Designing a minibinder against a CoA-binding protein

The starting design is a 65-residue minibinder that rests against its target, a CoA-binding protein, through three helices.

Target sequence: MPTIAVVGAGPDRRKFSNKCVRAYLAAGWTVFPVHPTAETVEGIAVSKTIADIPVGKLDRVSVYLPPAVGVKAVEDLTVKPVGEVWLNPGADGPEVVAKAKELGLNVVQGCSIVDIGYSPAQFPEE

Starting design: DEEERRRQRALFYANLFGFFRADPRGFVREQRQMLEALGVDDKTDEEIYEMLLEDDLAFRERYLQ

Helix 1 lies along the target's Arg14 to Phe16 and the loop carrying Pro89 and Gly90. Helix 2 covers target Pro36 and runs from Leu65 toward Asp76, while helix 3 meets target Pro66 to Ala68 and the stretch from Gly90 to Glu95. All structures and effects on binding described here are computed, not measured. Each trial makes one mutation in the running best, which is initially the starting design.

1. With phenylalanine in place of Met34 in helix 2, predicted binding is improved. Methionine touches target Pro36, Leu65 and Val69; the ring gives up Val69 but adds Gly8 and His35. A less flexible hydrophobic side chain may suit this largely nonpolar patch. The mutant becomes the running best.

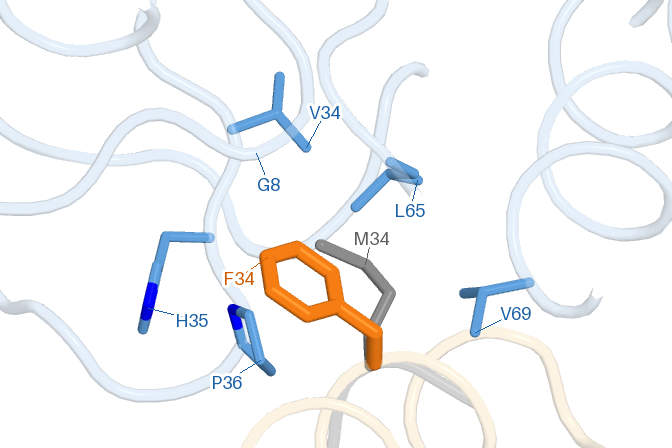
Phenylalanine (orange) in place of Met34 (gray), with target residues including Gly8, His35, Pro36 and Leu65 in blue. In every panel, a dashed line is a polar contact in that particular model; the discussion ignores those that don't recur across predictions.

2. Aspartate in place of Gln31, also in helix 2, makes predicted binding much weaker. Glutamine lies against target Pro66 and Val69, whereas aspartate holds no lasting contact, and the binder shifts on the target. A short, charged side chain is probably a poor match for this nonpolar surface.

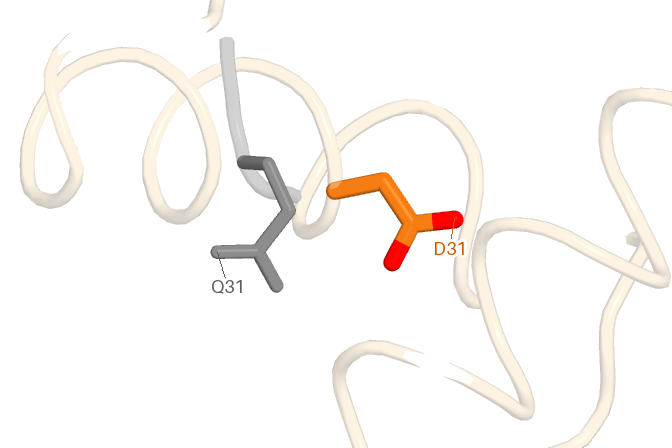
Aspartate in place of Gln31, with the old binder overlaid on the new pose and no target residue near enough to draw.

3. Glutamate in place of Leu38, late in helix 2, is expected to reduce affinity. Leucine spans target Lys72, Ala73 and Asp76. Glutamate packs only against Ala73 and brings its negative charge near Asp76. Lost packing and repulsion likely outweigh a new hydrogen bond from binder Gln33 to target Thr37.

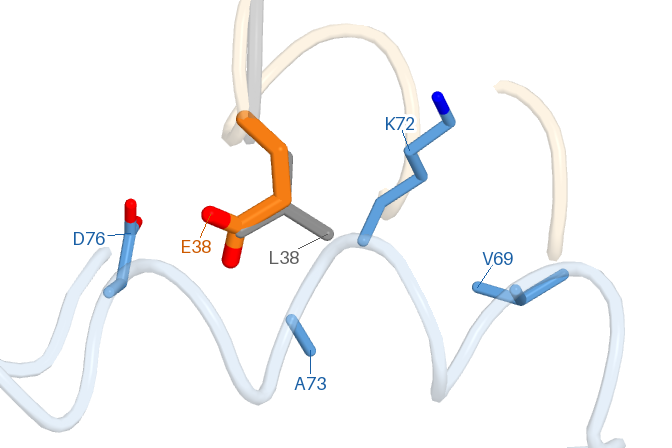
Glutamate in place of Leu38, beside target Lys72, Ala73 and Asp76.

4. For serine in place of Phe17 in helix 1, the predicted effect is negative. The ring rests on target Pro66, and serine appears too small to keep that hydrophobic contact. Elsewhere, binder Arg62 trades packing against target Pro94 for a salt bridge with Asp92.

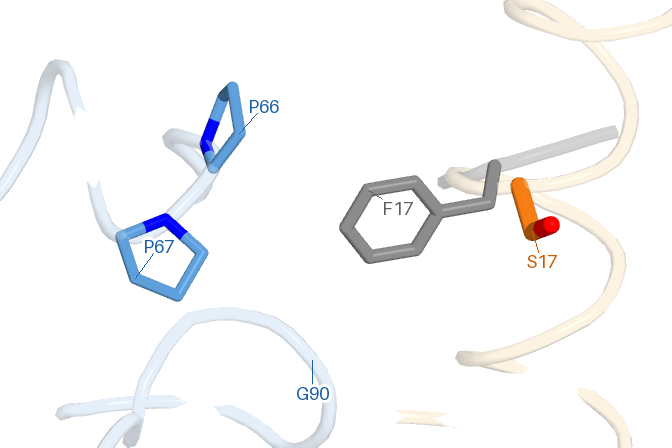
Serine in place of Phe17, with target Pro66, Pro67 and Gly90.

5. Valine in place of Phe34 leaves predicted binding essentially unchanged. Valine keeps target Pro36 and Leu65, regains Val69, and loses Gly8 and His35. The ring's extra reach therefore seems dispensable, and fairly rigid hydrophobic packing may be what matters. The running best keeps phenylalanine.

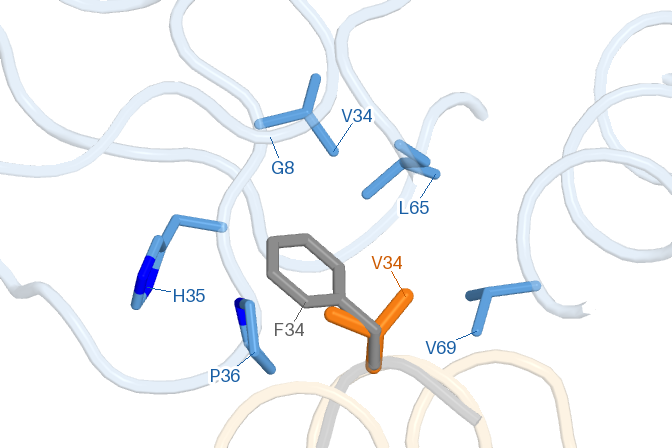
Valine in place of Phe34, among target Gly8, His35, Pro36, Leu65 and Val69.

6. The design with valine in place of Asp55, in helix 3, is expected to be a much weaker binder. Aspartate touches target Pro67 and Ala68 and hydrogen bonds to the Ala68 backbone; valine retains only Pro67. That bond is probably worth far more than relief from the like charge of target Glu95, although binder Phe59 also loses contact with target Gly90.

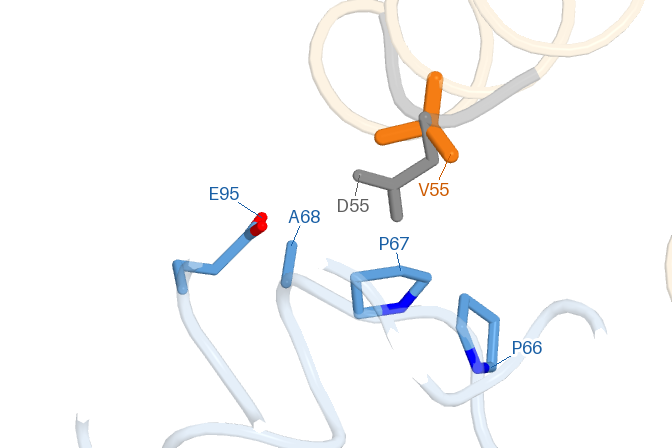
Valine in place of Asp55, near target Pro67, Ala68 and Glu95.

7. Predicted binding is reduced with phenylalanine in place of Gln31. The ring preserves the contacts with target Pro66 and Val69 and adds Leu65, so contacts alone do not explain the loss. Together with the aspartate result, this suggests a position particular about size and shape.

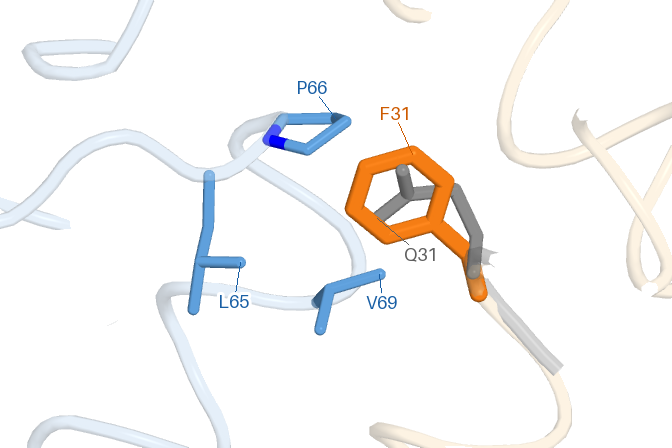
Phenylalanine in place of Gln31, beside target Leu65, Pro66 and Val69.

8. Tyrosine in place of Phe19 in helix 1 has a neutral predicted effect. Packing against target Arg14 and Lys15 disappears, as does binder Glu30's salt bridge to Lys15. New contacts may compensate: binder Asn15 gains a backbone hydrogen bond to target Lys15, and binder Leu16 reaches target Tyr64 and Leu65. Phe19 stays.

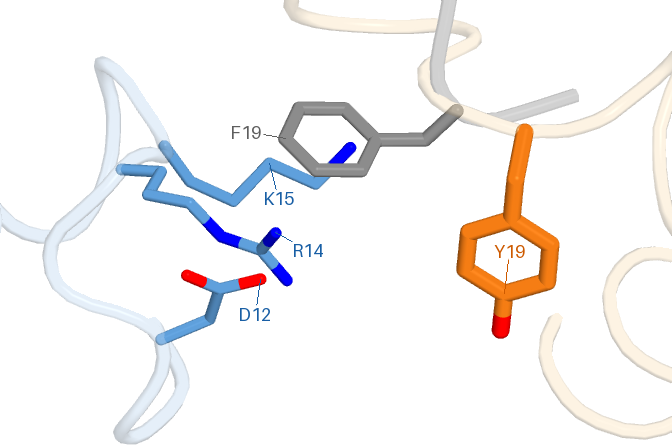
Tyrosine in place of Phe19, with target Asp12, Arg14 and Lys15.

9. With glutamate in place of Asn15 in helix 1, predicted binding is weaker. Asparagine hydrogen bonds to the backbone of target Arg14 and Phe16. Glutamate keeps the Phe16 bond but loses that to Arg14, plausibly because an amide can both donate and accept, while a carboxylate only accepts. Binder Phe59 also comes away from target Gly90.

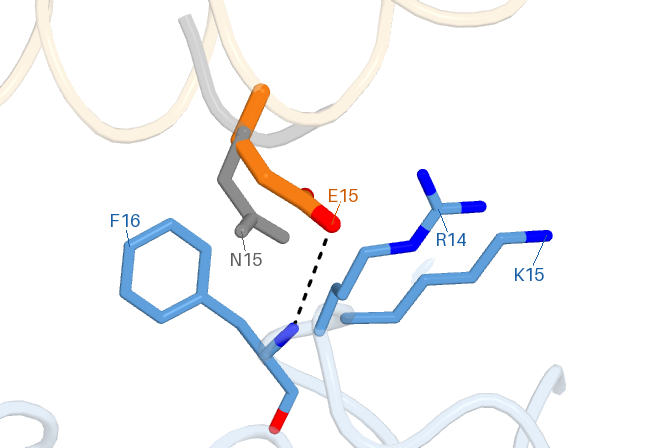
Glutamate in place of Asn15, alongside target Arg14, Lys15 and Phe16.

10. Asparagine in place of Gln33 in helix 2 makes no clear difference to predicted binding. Both amides lie against target Pro36 and Thr37, so the shorter one apparently reaches far enough. Gln33 is retained.

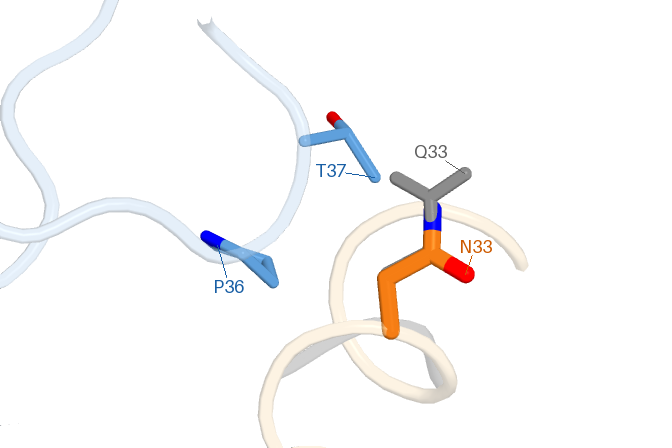
Asparagine in place of Gln33, next to target Pro36 and Thr37.

11. Tryptophan in place of Asn15 is expected to reduce affinity. It keeps the hydrogen bond to the target's Arg14 backbone and adds packing against Tyr64, but loses the bond to Phe16. Since its ring nitrogen only donates, this mirrors the glutamate trial and suggests that the site favors a donor and an acceptor together.

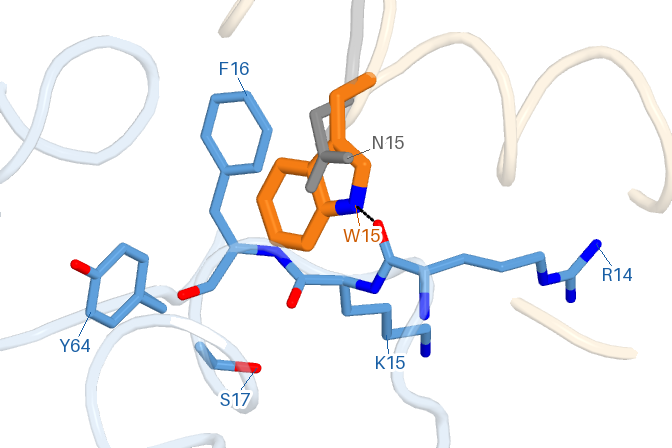
Tryptophan in place of Asn15, with target Arg14, Lys15, Phe16 and Tyr64.

12. Predicted binding is stronger with histidine in place of Phe12 in helix 1. In the running best, phenylalanine touches target Phe16, Tyr64, Asn88 and Pro89; histidine sits against Phe16, Pro89 and Cys111. A smaller, more polar ring may fit better beside these loops, though no new hydrogen bond accounts for the gain. His12 is carried forward.

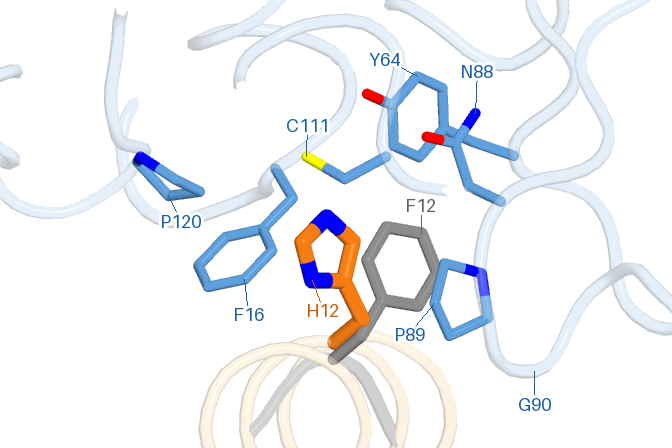
Histidine in place of Phe12, among target Phe16, Tyr64, Asn88, Pro89 and Cys111.

13. Aspartate in place of Ala37 in helix 2 has a negative predicted effect. Alanine only grazes target Pro36, Lys48 and Thr49. Aspartate leans on Lys48 without forming a salt bridge, perhaps too little return for shedding water around its charge and for its lower helix propensity.

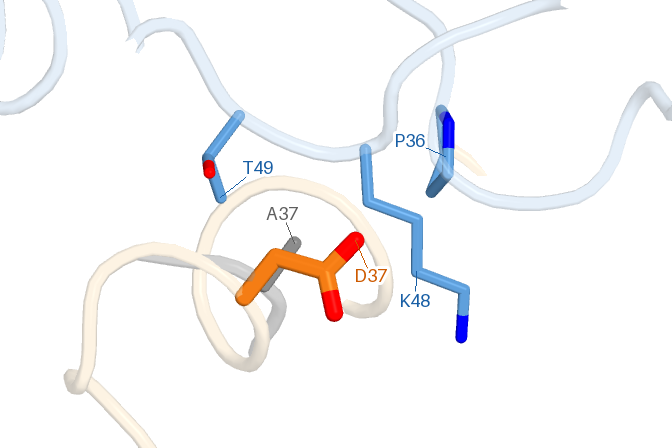
Aspartate in place of Ala37, near target Pro36, Lys48 and Thr49.

14. With isoleucine in place of Leu38, predicted binding is about the same. The isomers both cover target Lys72, Ala73 and Asp76. Set beside the glutamate trial, this suggests that hydrophobic character matters more here than branching. Leucine remains.

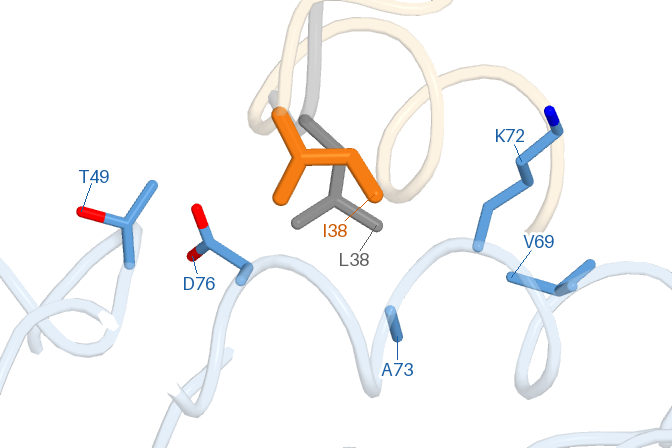
Isoleucine in place of Leu38, beside target Lys72, Ala73 and Asp76.

15. Glutamine in place of Phe59 in helix 3 is expected to enhance affinity. It keeps the contact with target Gly90 and adds Pro67. Binder Tyr13 now touches target Gly90 and forms a backbone-to-backbone hydrogen bond with Pro89, while binder His12 reaches target Pro120. Removing the bulky ring may let helix 1 settle closer. Gln59 joins the running best.

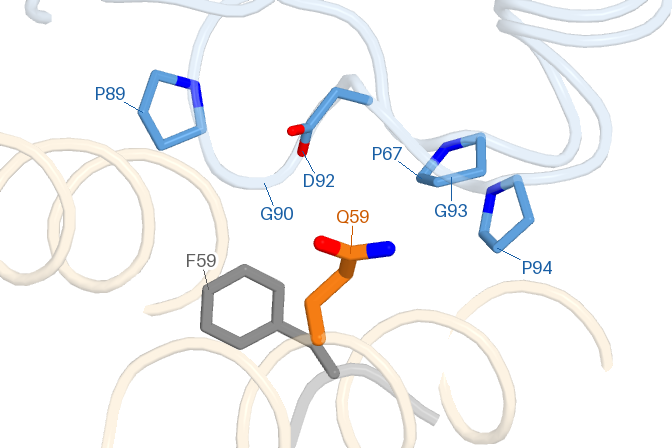
Glutamine in place of Phe59, with target Pro67, Pro89, Gly90 and Asp92.

16. Predicted binding is effectively unchanged by tyrosine in place of Met51 in helix 3. Either side chain touches only target Ala68, so the ring and its hydroxyl seem to add nothing. Methionine is kept.

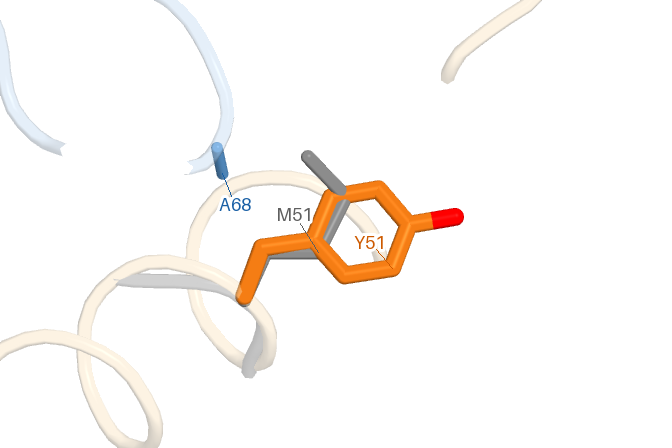
Tyrosine in place of Met51, next to target Ala68.

17. Phenylalanine in place of Leu35 in helix 2 is expected to give a similar binder. The ring keeps leucine's contact with target Val69 and adds Ala68, and binder Ala37 settles against target Pro36. The extra contact brings no evident benefit, and Leu35 stays.

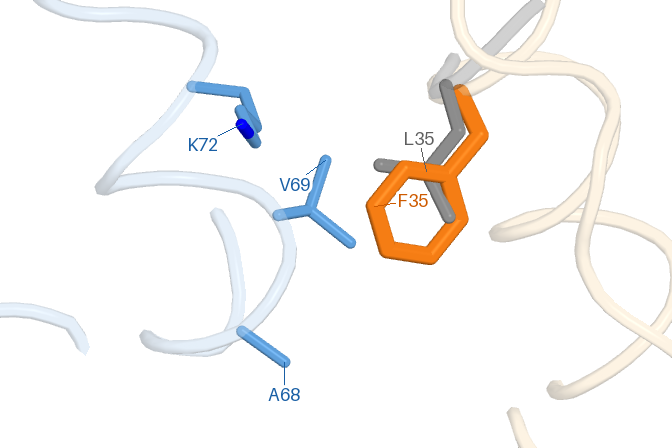
Phenylalanine in place of Leu35, near target Ala68, Val69 and Lys72.

18. With valine in place of Arg9 in helix 1, predicted binding is reduced. Both touch target Pro89, but binder Tyr13 loses its backbone bond to Pro89 and its contact with Gly90, and binder Tyr63 no longer packs against target Asp92. These indirect losses probably outweigh a new hydrogen bond from binder Gln59 to the target's Gly90 backbone.

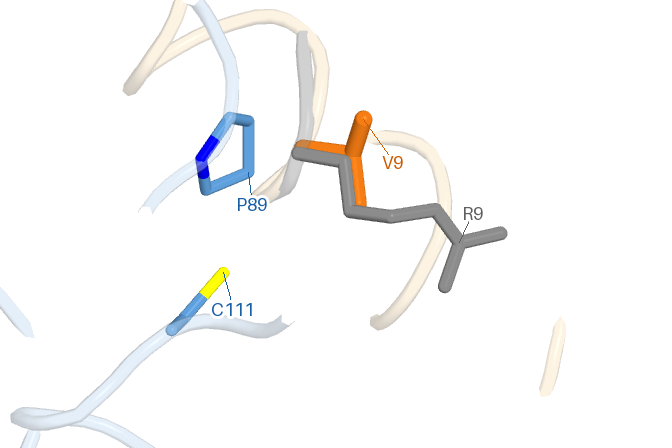
Valine in place of Arg9, with target Pro89 and Cys111.

The best design overall comes from trial 15 and carries histidine in place of Phe12, phenylalanine in place of Met34 and glutamine in place of Phe59. It is expected to be a much stronger binder than the starting design, and its interface is modelled with confidence.

Final design: DEEERRRQRALHYANLFGFFRADPRGFVREQRQFLEALGVDDKTDEEIYEMLLEDDLAQRERYLQ

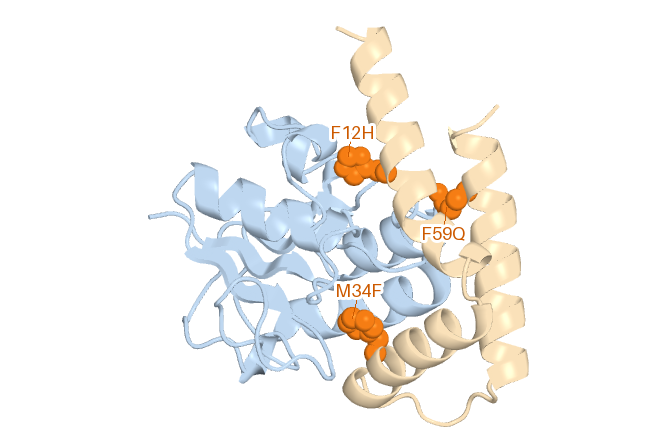
The whole final complex, with the target pale blue, the binder pale orange and the side chains that differ from the start as orange spheres.

The predictions favor a binder that hydrogen bonds to this target's backbone. Binder position 15 prefers an amide bridging target Arg14 and Phe16, and position 55 an aspartate bonded to target Ala68. Near the target's Pro89 and Gly90, they favor histidine at binder position 12 and glutamine at 59 over phenylalanine, with Arg9 retained, an arrangement that appears to support the backbone bond from Tyr13.

Around these bonds, the predictions favor well-fitted packing: phenylalanine at binder position 17 and glutamine at 31 over target Pro66, phenylalanine or valine at 34, and leucine or isoleucine at 38. Binder positions 19, 33, 35 and 51 tolerate the one alternative tried at each. The changes predicted to be costly are acidic side chains at 15, 31, 37 or 38, bulky rings at 15 or 31, serine at 17, and valine at 9 or 55, with aspartate at 31 and valine at 55 the most important to avoid.